# Minibinder mutations against a DUF47 family protein

The target was a DUF47 family protein from Tissierellia bacterium.

Target sequence: MGRLKRRKPNDYFAMFSQGAAISQRAARALEHALSSGNVDTEEMRAIKKIEHEGDTHVHRSLDEIEKAFITPFDSEKMADIVRGIENLTDAIDQISRHFYMMRIQTTDPFIEKFVALLIETTDHLVNLTNNMHDHKRHPDIVKQAIIEINHVENIGDQTYQQAVYELFDGTKDAIDVFRLHTLYDQLESALDVCEDIADNIETILITLS

Starting binder sequence: SDDDDDEAKEMVKQLIKQLEKVIAHIKALLEMNRQSPDGDPEEEARLEKMLAQFEEIKRMAEELEERMNQ

Backbone model:
């Protein structure tokens, strides 16, 4: 069984769901590192290992797409999905790095809200990618997952606006303002990345109908 | 090393970009406060002081970036 063996379409859809599962693990590790009410720096640093798994998965997936004789849809569009999912895992790793590099040692209600939203959106991304192969039989599952990801991003944008507004309420010095503004921006950006993945998938599935 | 120098230059560029975002938000809050009939002069003064702090930090970062490119 060589690498020239013809693959079933579901093997290629599994690349997306496997990548999404790695991003979900990164989000859950981020949540766990905050679960005591204080930031666990060693658990934050350990998220880099999950990002390395995601990077390895992307590299393997792109190589398989490049060498494939037949793919279920345009190979460049498949590569865009795979890269997009890794961008999410990388964004979560960047959040974890900001925690320990900026010495953010405590959480707050906005951080907790963003992380809960990140858990929700990565759960929906896993559900979406698990069901892409069967989108004609179960179109409502795929459509609902995309709607939920977009809804989470809308909540994230609203959360960001309130968080930044309160950040300048006079209780924090310039250093703390900078630390938290950067963190809130990164957290909201991760939700945007997931929405971009979902929008790309939606466009592709429309063209396959 | 060359890799460490490039990382330091990129870090300074990202710092300046983030400072620009913070400065923009403070300016937006100042505009809102100045236009509001309920605007608080103590809040305006506090925001102007914080804006000055971030503008000075940004100026120092830009000077550092210029020196790194020499």
């Amino acid at each position: 069984m060589g690498r020239l063996k013809r693959r079933k379409p579901n093997d290629y859809f599994a690349m997306f769901s496997q990548g999404a599962a790695i991003s979900q693990r990164a989000a859950r590790a981020l949540e766990h590192a905050l679960s005591s009410g204080n930031v666990d720096t060693e658990e934050m640093r350990a998220i880099k290992k999950i990002e390395h798994e995601g990077d390895t998965h992307v590299h393997r997936s792109l190589d398989e797409i490049e060498k494939a004789f037949i793919t279920p849809f345009d190979s460049e569009k498949m590569a865009d999905i795979v890269r997009g999912i890794e961008n999410l895992t990388d964004a979560i790793d960047q959040i974890s790095r900001h925690f320990y590099m900026m010495r953010i040692q405590t959480t707050d209600p906005f951080i907790e809200k963003f992380v809960a939203l990140l858990i929700e959106t990565t759960d929906h991304l896993v559900n979406l990618t698990n069901n892409m192969h069967d989108h004609k039989r179960h179109p409502d599952i795929v459509k609902q997952a995309i709607i939920e990801i977009n809804h989470v991003e809308n909540i994230g944008d609203q959360t960001y606006q309130q968080a930044v507004y309160e950040l300048f309420d006079g209780t924090k010095d310039a250093i703390d303002v900078f630390r938290l503004h950067t963190l809130y921006d990164q957290l909201e950006s991760a939700l945007d990345v997931c929405e971009d993945i979902a929008d790309n998938i939606e466009t592709i599935l429309i063209t396959l109908s | 090393s060359d890799d460490d120098d490039d990382e330091a230059k990129e870090m300074v560029k990202q710092l300046i970009k983030q400072l620009e975002k913070v400065i923009a938000h403070i300016k937006a809050l100042l505009e809102m406060n100045r236009q509001s009939p309920d605007g608080d002069p103590e809040e305006e003064a506090r925001l102007e002081k914080m804006l000055a702090q971030f503008e000075e930090i940004k100026r120092m970062a830009e000077e550092l970036e210029e020196r790194m490119n020499q």

All structures and outcomes here came from computation, and no affinity was measured.

## Ala61 to Phe

Binder Ala61, in the second helix, had no steady contact with the target. With Phe in its place, predicted affinity was lower than for the starting design, which remained the parent. The ring found no partner either, although binder Met11 picked up a contact with target Met101. The contacts did not explain the loss.

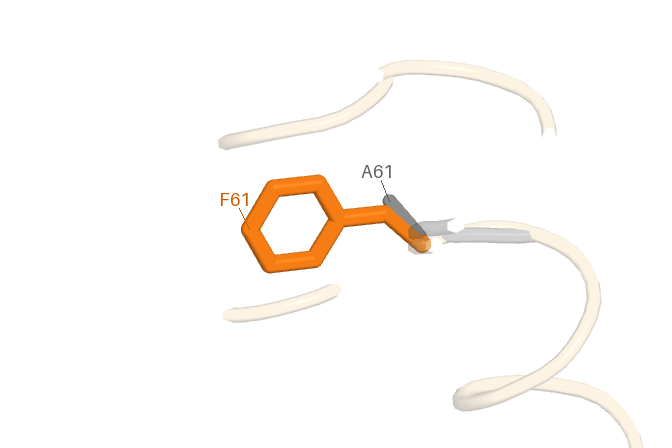
Ala61 to Phe, with the old binder laid onto the new pose and the old side chain gray, the new one orange and no target residue (blue in other close-ups) near enough to draw. Only one of the repeated predictions is pictured each time, with dashes for its possible hydrogen bonds; a bond that most other predictions lack is treated as absent in the text.

## Leu19 to Lys

Leu19, in the binder's first helix, packed against target Phe178. Mutating it to Lys brought a large predicted loss, and the parent was kept. The variant could not be placed on the target with confidence. A charged amine is costly to bury against an aromatic ring, so this position probably needed a nonpolar side chain.

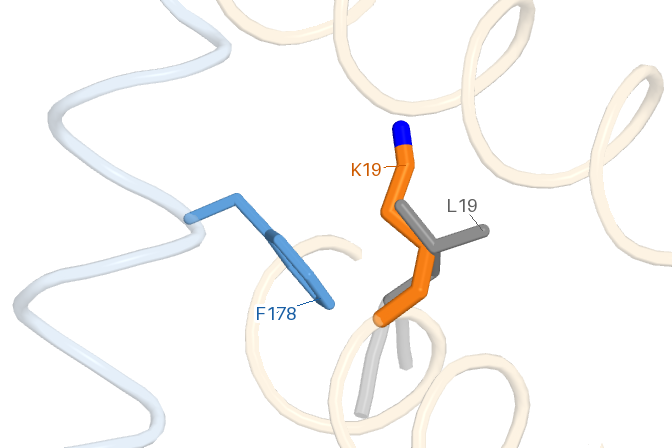
Leu19 to Lys, shown with target Phe178.

## His25 to Asp

His25, in the first helix, lay against target Tyr160, Val164, Phe168 and His181, and hydrogen-bonded to His181. The Asp variant was predicted to bind far more tightly and became the parent.

Asp25 kept the hydrogen bond to His181, added one to Tyr160 and still touched Val164. Elsewhere, binder Lys21 settled against target Asp185, while binder Arg46 lost its hydrogen bond to the backbone of target Phe168. A compact carboxylate can accept hydrogen bonds from both a tyrosine hydroxyl and a histidine ring, and that pairing probably outweighed the packing that was given up.

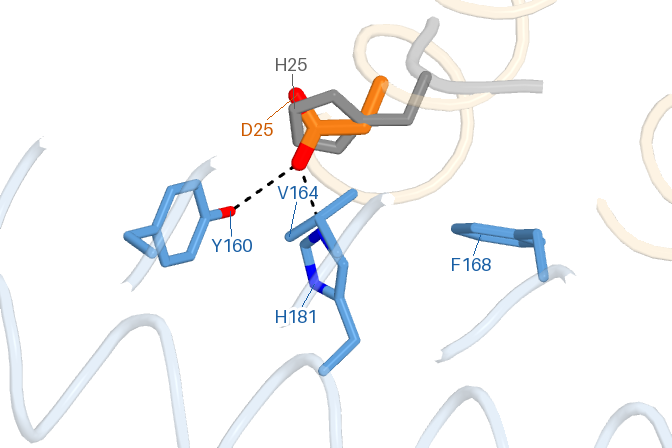
His25 to Asp, with target Tyr160, Val164, Phe168 and His181.

## Leu15 to Ile, Gln18 to Asn and Leu19 to Ile

Leu15, Gln18 and Leu19, all in the first helix, rested on target Phe178, and Gln18 also reached Thr182. Together the mutations gave a predicted gain, and all three were carried forward.

Asn18 and Ile19 stayed on Phe178, but Ile15 only grazed it. The Thr182 contact disappeared, and binder Lys21 no longer packed against target Asp185. The reshaped side chains may have fitted better around the ring, but the contacts offered no clear explanation, and no single mutation could be credited.

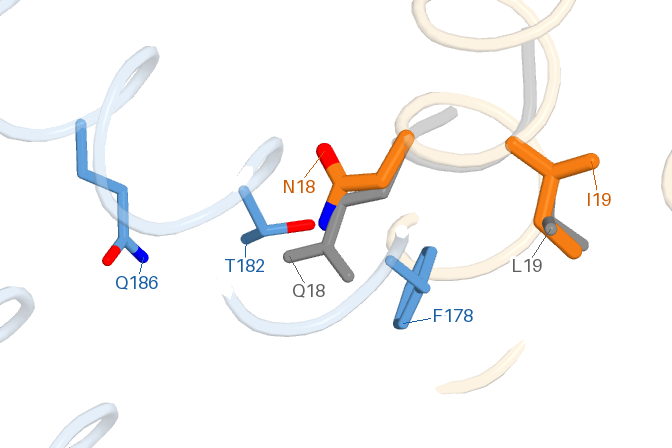
Gln18 to Asn and Leu19 to Ile, with target Phe178, Thr182 and Gln186.

## Ile57 to Met

Ile57, in the second helix, made only glancing contact with target Ala174. The Met variant scored above the parent and replaced it.

Met57 reached target Phe178, binder Gln53 came to rest on Ala174, and binder Lys21 regained its packing on Asp185. The longer, unbranched side chain probably covered nonpolar surface that Ile could not reach.

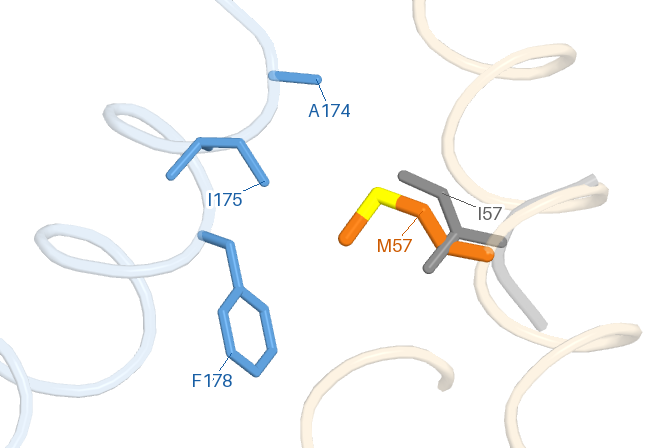
Ile57 to Met, with target Ala174, Ile175 and Phe178.

## Lys21 to Gln

Lys21, in the first helix, lay against target Asp185 and formed a salt bridge with it. The Gln variant was predicted to bind more weakly and was set aside. Gln21 touched target His181 instead of Asp185. A neutral amide cannot form a salt bridge, so the missing charge pair was the likely cause.

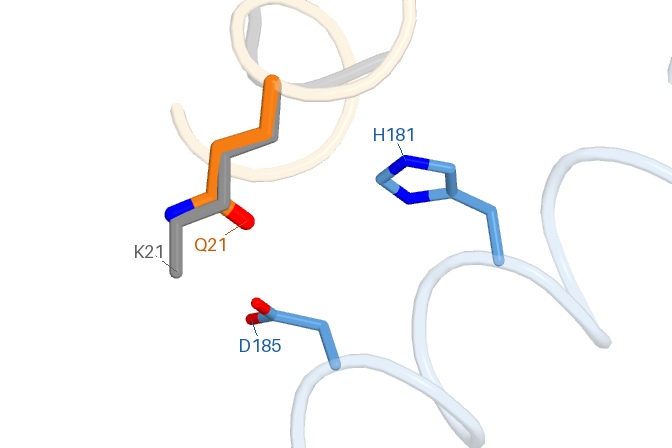
Lys21 to Gln, with target His181 and Asp185.

## Glu10 to Ala, Gln53 to Lys and Glu65 to Gln

Of these binder residues, only Gln53 in the second helix had a steady partner, target Ala174. The triple variant scored about level with the parent, which was retained.

Lys53 still rested on Ala174, while Ala10 and Gln65 stayed clear of the target. Binder Lys21 lost its packing on Asp185 but not its salt bridge. Gln and Lys both have a nonpolar stem, which may be all that the Ala174 contact required.

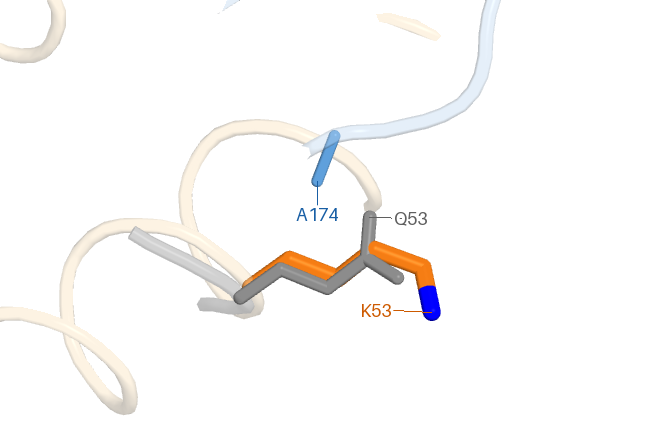
Gln53 to Lys, beside target Ala174.

## Met11 to Arg, Ile19 to Leu and Leu47 to Gly

In the first helix, Met11 brushed target Met101 and Ile19 packed against Phe178. In the second, Leu47 sat on target Phe168. The combination was disfavored by the calculation, leaving the parent in place.

Arg11 and Leu19 made much the same contacts as their predecessors, and binder Asn18 gained one with target Thr182, but Gly47 had no steady partner. Gly removes the side chain and tends to destabilize a helix, making it a plausible cause, though its effect was not isolated.

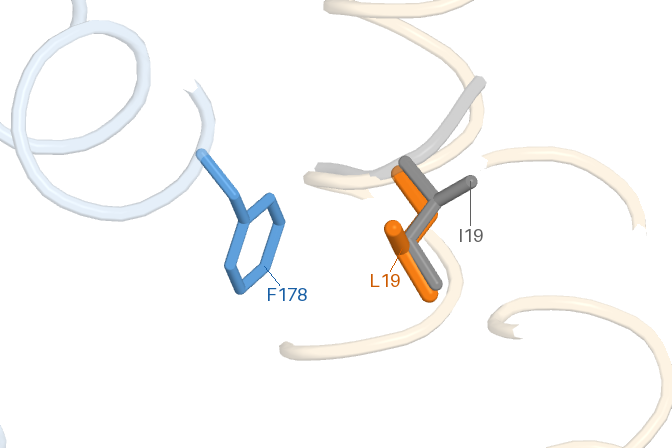
Ile19 to Leu, beside target Phe178.

## Leu29 to Lys

Leu29, in the first helix, nestled against target Tyr165 and Phe168. Predicted affinity was lower with Lys, and the mutation was dropped.

Lys29 held on to Phe168 but lost Tyr165. New contacts from binder Asn18 to target Thr182 and from binder Asp25 to Phe168 did not compensate. A flexible, charged side chain was probably a poorer match than Leu for this aromatic pair.

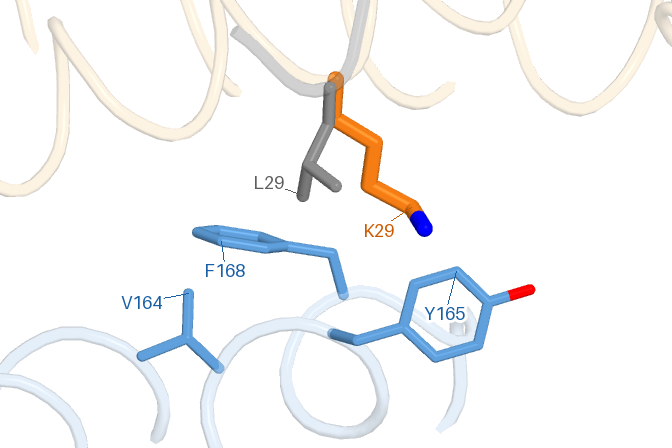
Leu29 to Lys, with target Val164, Tyr165 and Phe168.

## Glu43 to Ala

Glu43, early in the second helix, made no lasting contact with the target. Ala left predicted affinity essentially unchanged, and the parent stood. The new residue had no partner either, suggesting that the acid had contributed little to the interface.

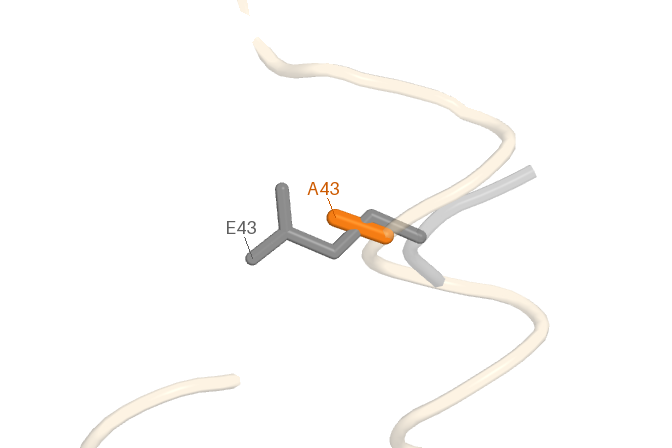
Glu43 to Ala, with no target residue close enough to draw.

## Gln35 to Asn

Gln35, toward the end of the first helix, had no steady target partner. The calculation rated the Asn variant about equal to the parent, so it was not adopted. The shorter amide likewise stayed off the target, which probably explained the indifference.

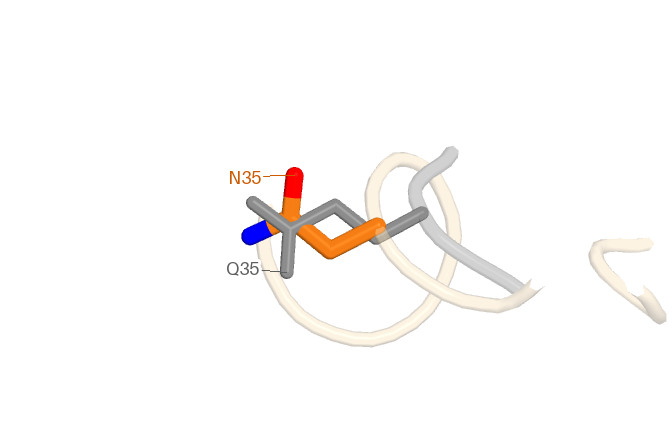
Gln35 to Asn, with no target residue in range.

## Gly39 to Pro

Gly39 lay in the loop between the binder's helices, without steady target contact. Pro produced neither a clear predicted gain nor a loss, and Gly was kept.

Pro39 also stayed off the target. Binder Arg46 recovered its hydrogen bond to the Phe168 backbone, and binder Lys21 lost its packing on Asp185. The loop appeared to tolerate a more rigid residue without benefiting from it.

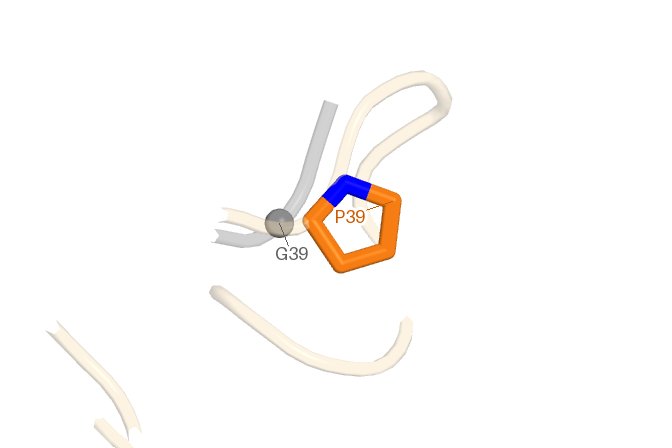
Gly39 to Pro, with no target residue near enough to show.

## Lys21 to Phe, Val22 to His and Met50 to Leu

In the first helix, Lys21 formed the salt bridge with target Asp185, and Val22 packed against Phe168 and His181. In the second, Met50 touched target Phe168 and Ala174. The variant scored far below the parent and was discarded.

No reliable bound arrangement emerged, so new contacts could not be assigned. Phe21 removed the positive charge, and His22 put a larger, polar ring into a central nonpolar position. Either could have disrupted the interface, and a contribution from Leu50 could not be excluded.

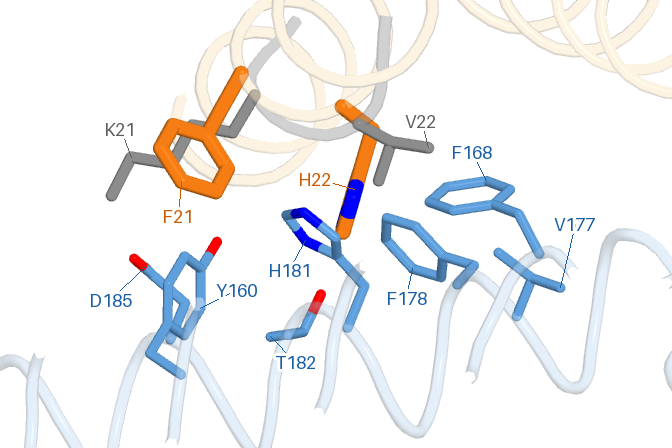
Val22 to His and Lys21 to Phe, with the variant laid onto the parent's pose among target residues including Phe168, His181 and Asp185.

## Ile15 to Thr, Leu29 to Val and Leu47 to Val

Binder Ile15 grazed target Phe178, Leu29 lay against Tyr165 and Phe168, and Leu47 also sat on Phe168. These mutations together gave a predicted loss and were not carried forward.

Thr15 and Val29 kept the same partners, but Val47 moved from Phe168 to Asp169. Binder Asp25, Met32 and Glu43 gained contacts with target Phe168, Tyr165 and Asp169, respectively, while binder Met50 lost Ala174 and Met57 lost Phe178. The shorter side chains may have shifted the binder into a poorer fit, although no single mutation could be blamed.

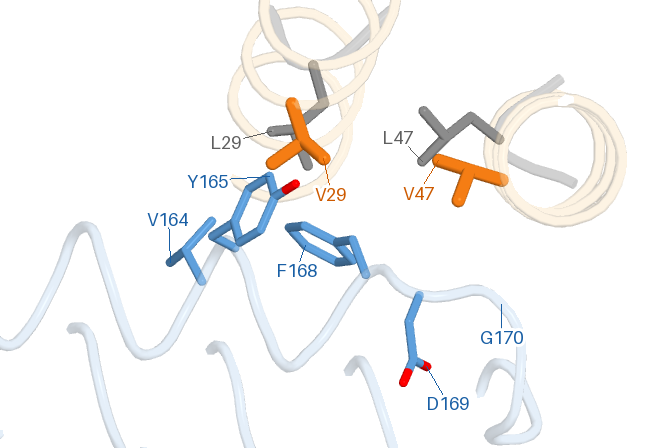
Leu29 to Val and Leu47 to Val, with target Val164, Tyr165, Phe168, Asp169 and Gly170.

## Glu48 to Gln

Glu48, in the second helix, did not steadily engage the target. Predicted affinity was about the same with Gln, and the parent was unchanged. Gln48 found no partner, and binder Lys21 again lost its packing on Asp185. The charge at position 48 seemed to matter little.

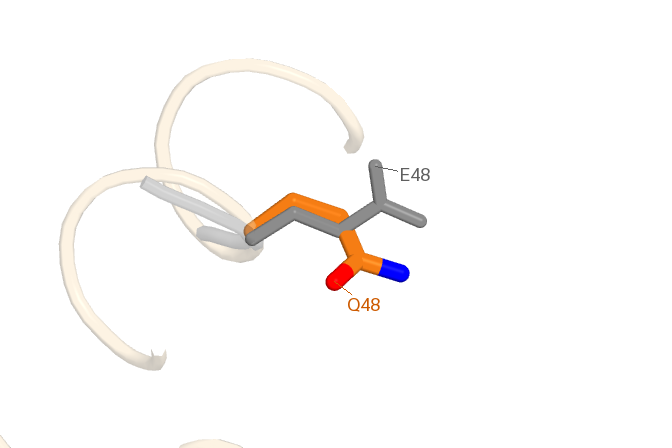
Glu48 to Gln, with no target residue close enough to appear.

## Asn18 to Tyr, Lys21 to Tyr and Arg46 to Leu

Binder Asn18 rested on target Phe178, Lys21 paired with Asp185, and Arg46, in the second helix, lay against the target's loop residues Asp169 and Gly170. The calculation strongly disfavored the variant, and the parent was kept.

Tyr18 touched Phe178 and Thr182 and hydrogen-bonded to Gln186, and Leu46 stayed on the loop. Tyr21, however, only skimmed His181 and Asp185, while binder Val22 lost Phe168 and Met57 lost Phe178. Losing the salt bridge probably contributed, as with Gln21, and the bulky rings may also have disturbed the surrounding packing.

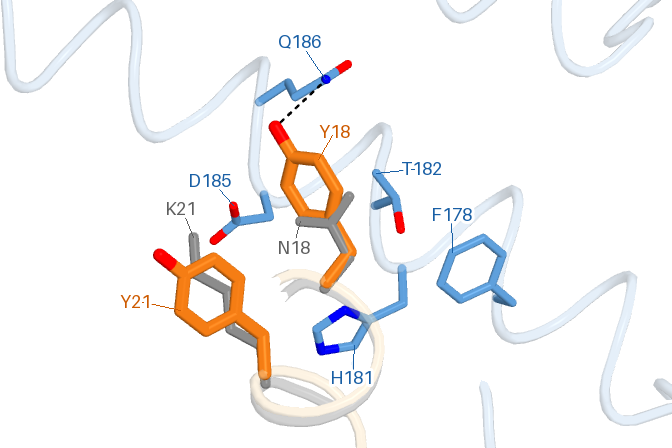
Asn18 to Tyr and Lys21 to Tyr, with target Phe178, His181, Thr182, Asp185 and Gln186.

## Ala61 to Phe in the current parent

Binder Ala61 still had no steady target contact. This time the Phe variant scored about the same as its parent, and Ala was retained.

Phe61 again found no partner, while binder Lys21 lost its packing on Asp185 and Met57 lost Phe178. The contacts did not explain why the earlier predicted loss failed to recur, but the ring helped in neither background.

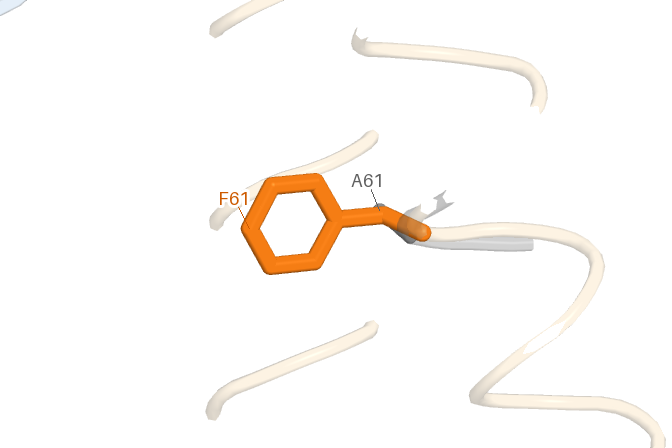
Ala61 to Phe, with no target residue within drawing range.

## Val22 to Ile

Val22, in the first helix, packed against target Phe168 and His181. Ile made little difference to predicted affinity, so the parent stayed.

Ile22 kept those partners and also reached Phe178. Binder Ile15 settled onto Phe178 and Asn18 touched Thr182, but Met57 lost Phe178. The site apparently had room for a slightly larger nonpolar residue, with the added packing perhaps offset by what was lost.

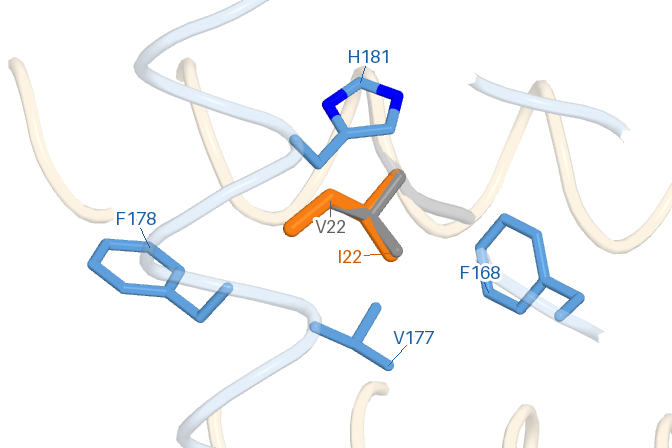
Val22 to Ile, with target Phe168, Val177, Phe178 and His181.

## The resulting design

The best design overall carried Leu15 to Ile, Gln18 to Asn, Leu19 to Ile, His25 to Asp and Ile57 to Met. Its interface was modelled with confidence, and it was predicted to bind far more tightly than the starting design.

Final binder sequence: SDDDDDEAKEMVKQIIKNIEKVIADIKALLEMNRQSPDGDPEEEARLEKMLAQFEEMKRMAEELEERMNQ

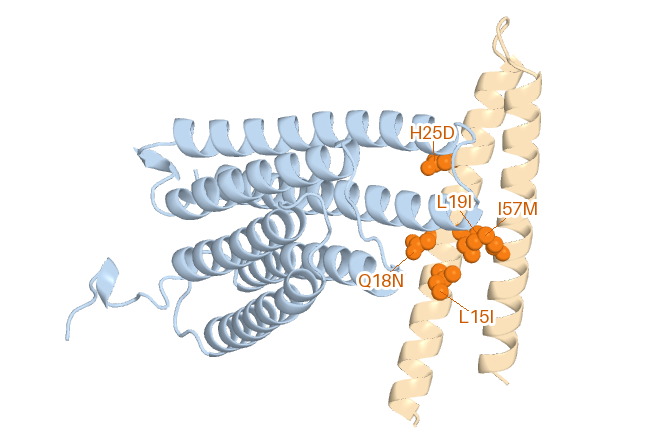
The whole final complex, with the target pale blue, the binder pale orange and the side chains that differ from the start as orange spheres.

## What the predictions favored

The predictions favored mostly nonpolar cover for target Phe168 and Phe178. Binder Val22, Ile26, Leu29, Leu47 and Met50 surrounded Phe168, with Leu29 also meeting Tyr165. Asn18, Ile19, Phe54 and Met57 surrounded Phe178. Met was preferred to Ile at position 57, and either Val or Ile suited position 22. Ile26 and Phe54 were never varied, so their roles rested on modelled contacts alone.

Beside this packing, the calculation favored a short acid at binder position 25, hydrogen-bonded to target Tyr160 and His181, and a positive charge at position 21, paired with target Asp185. The acid gave the only large predicted gain.

The predictions argued against Lys at binder positions 19 and 29 and against removing the charge at position 21. Combinations that shortened Leu47 or placed rings at positions 18, 21 or 22 were also disfavored, although those effects were not separated. Mutations away from the interface brought no predicted gain.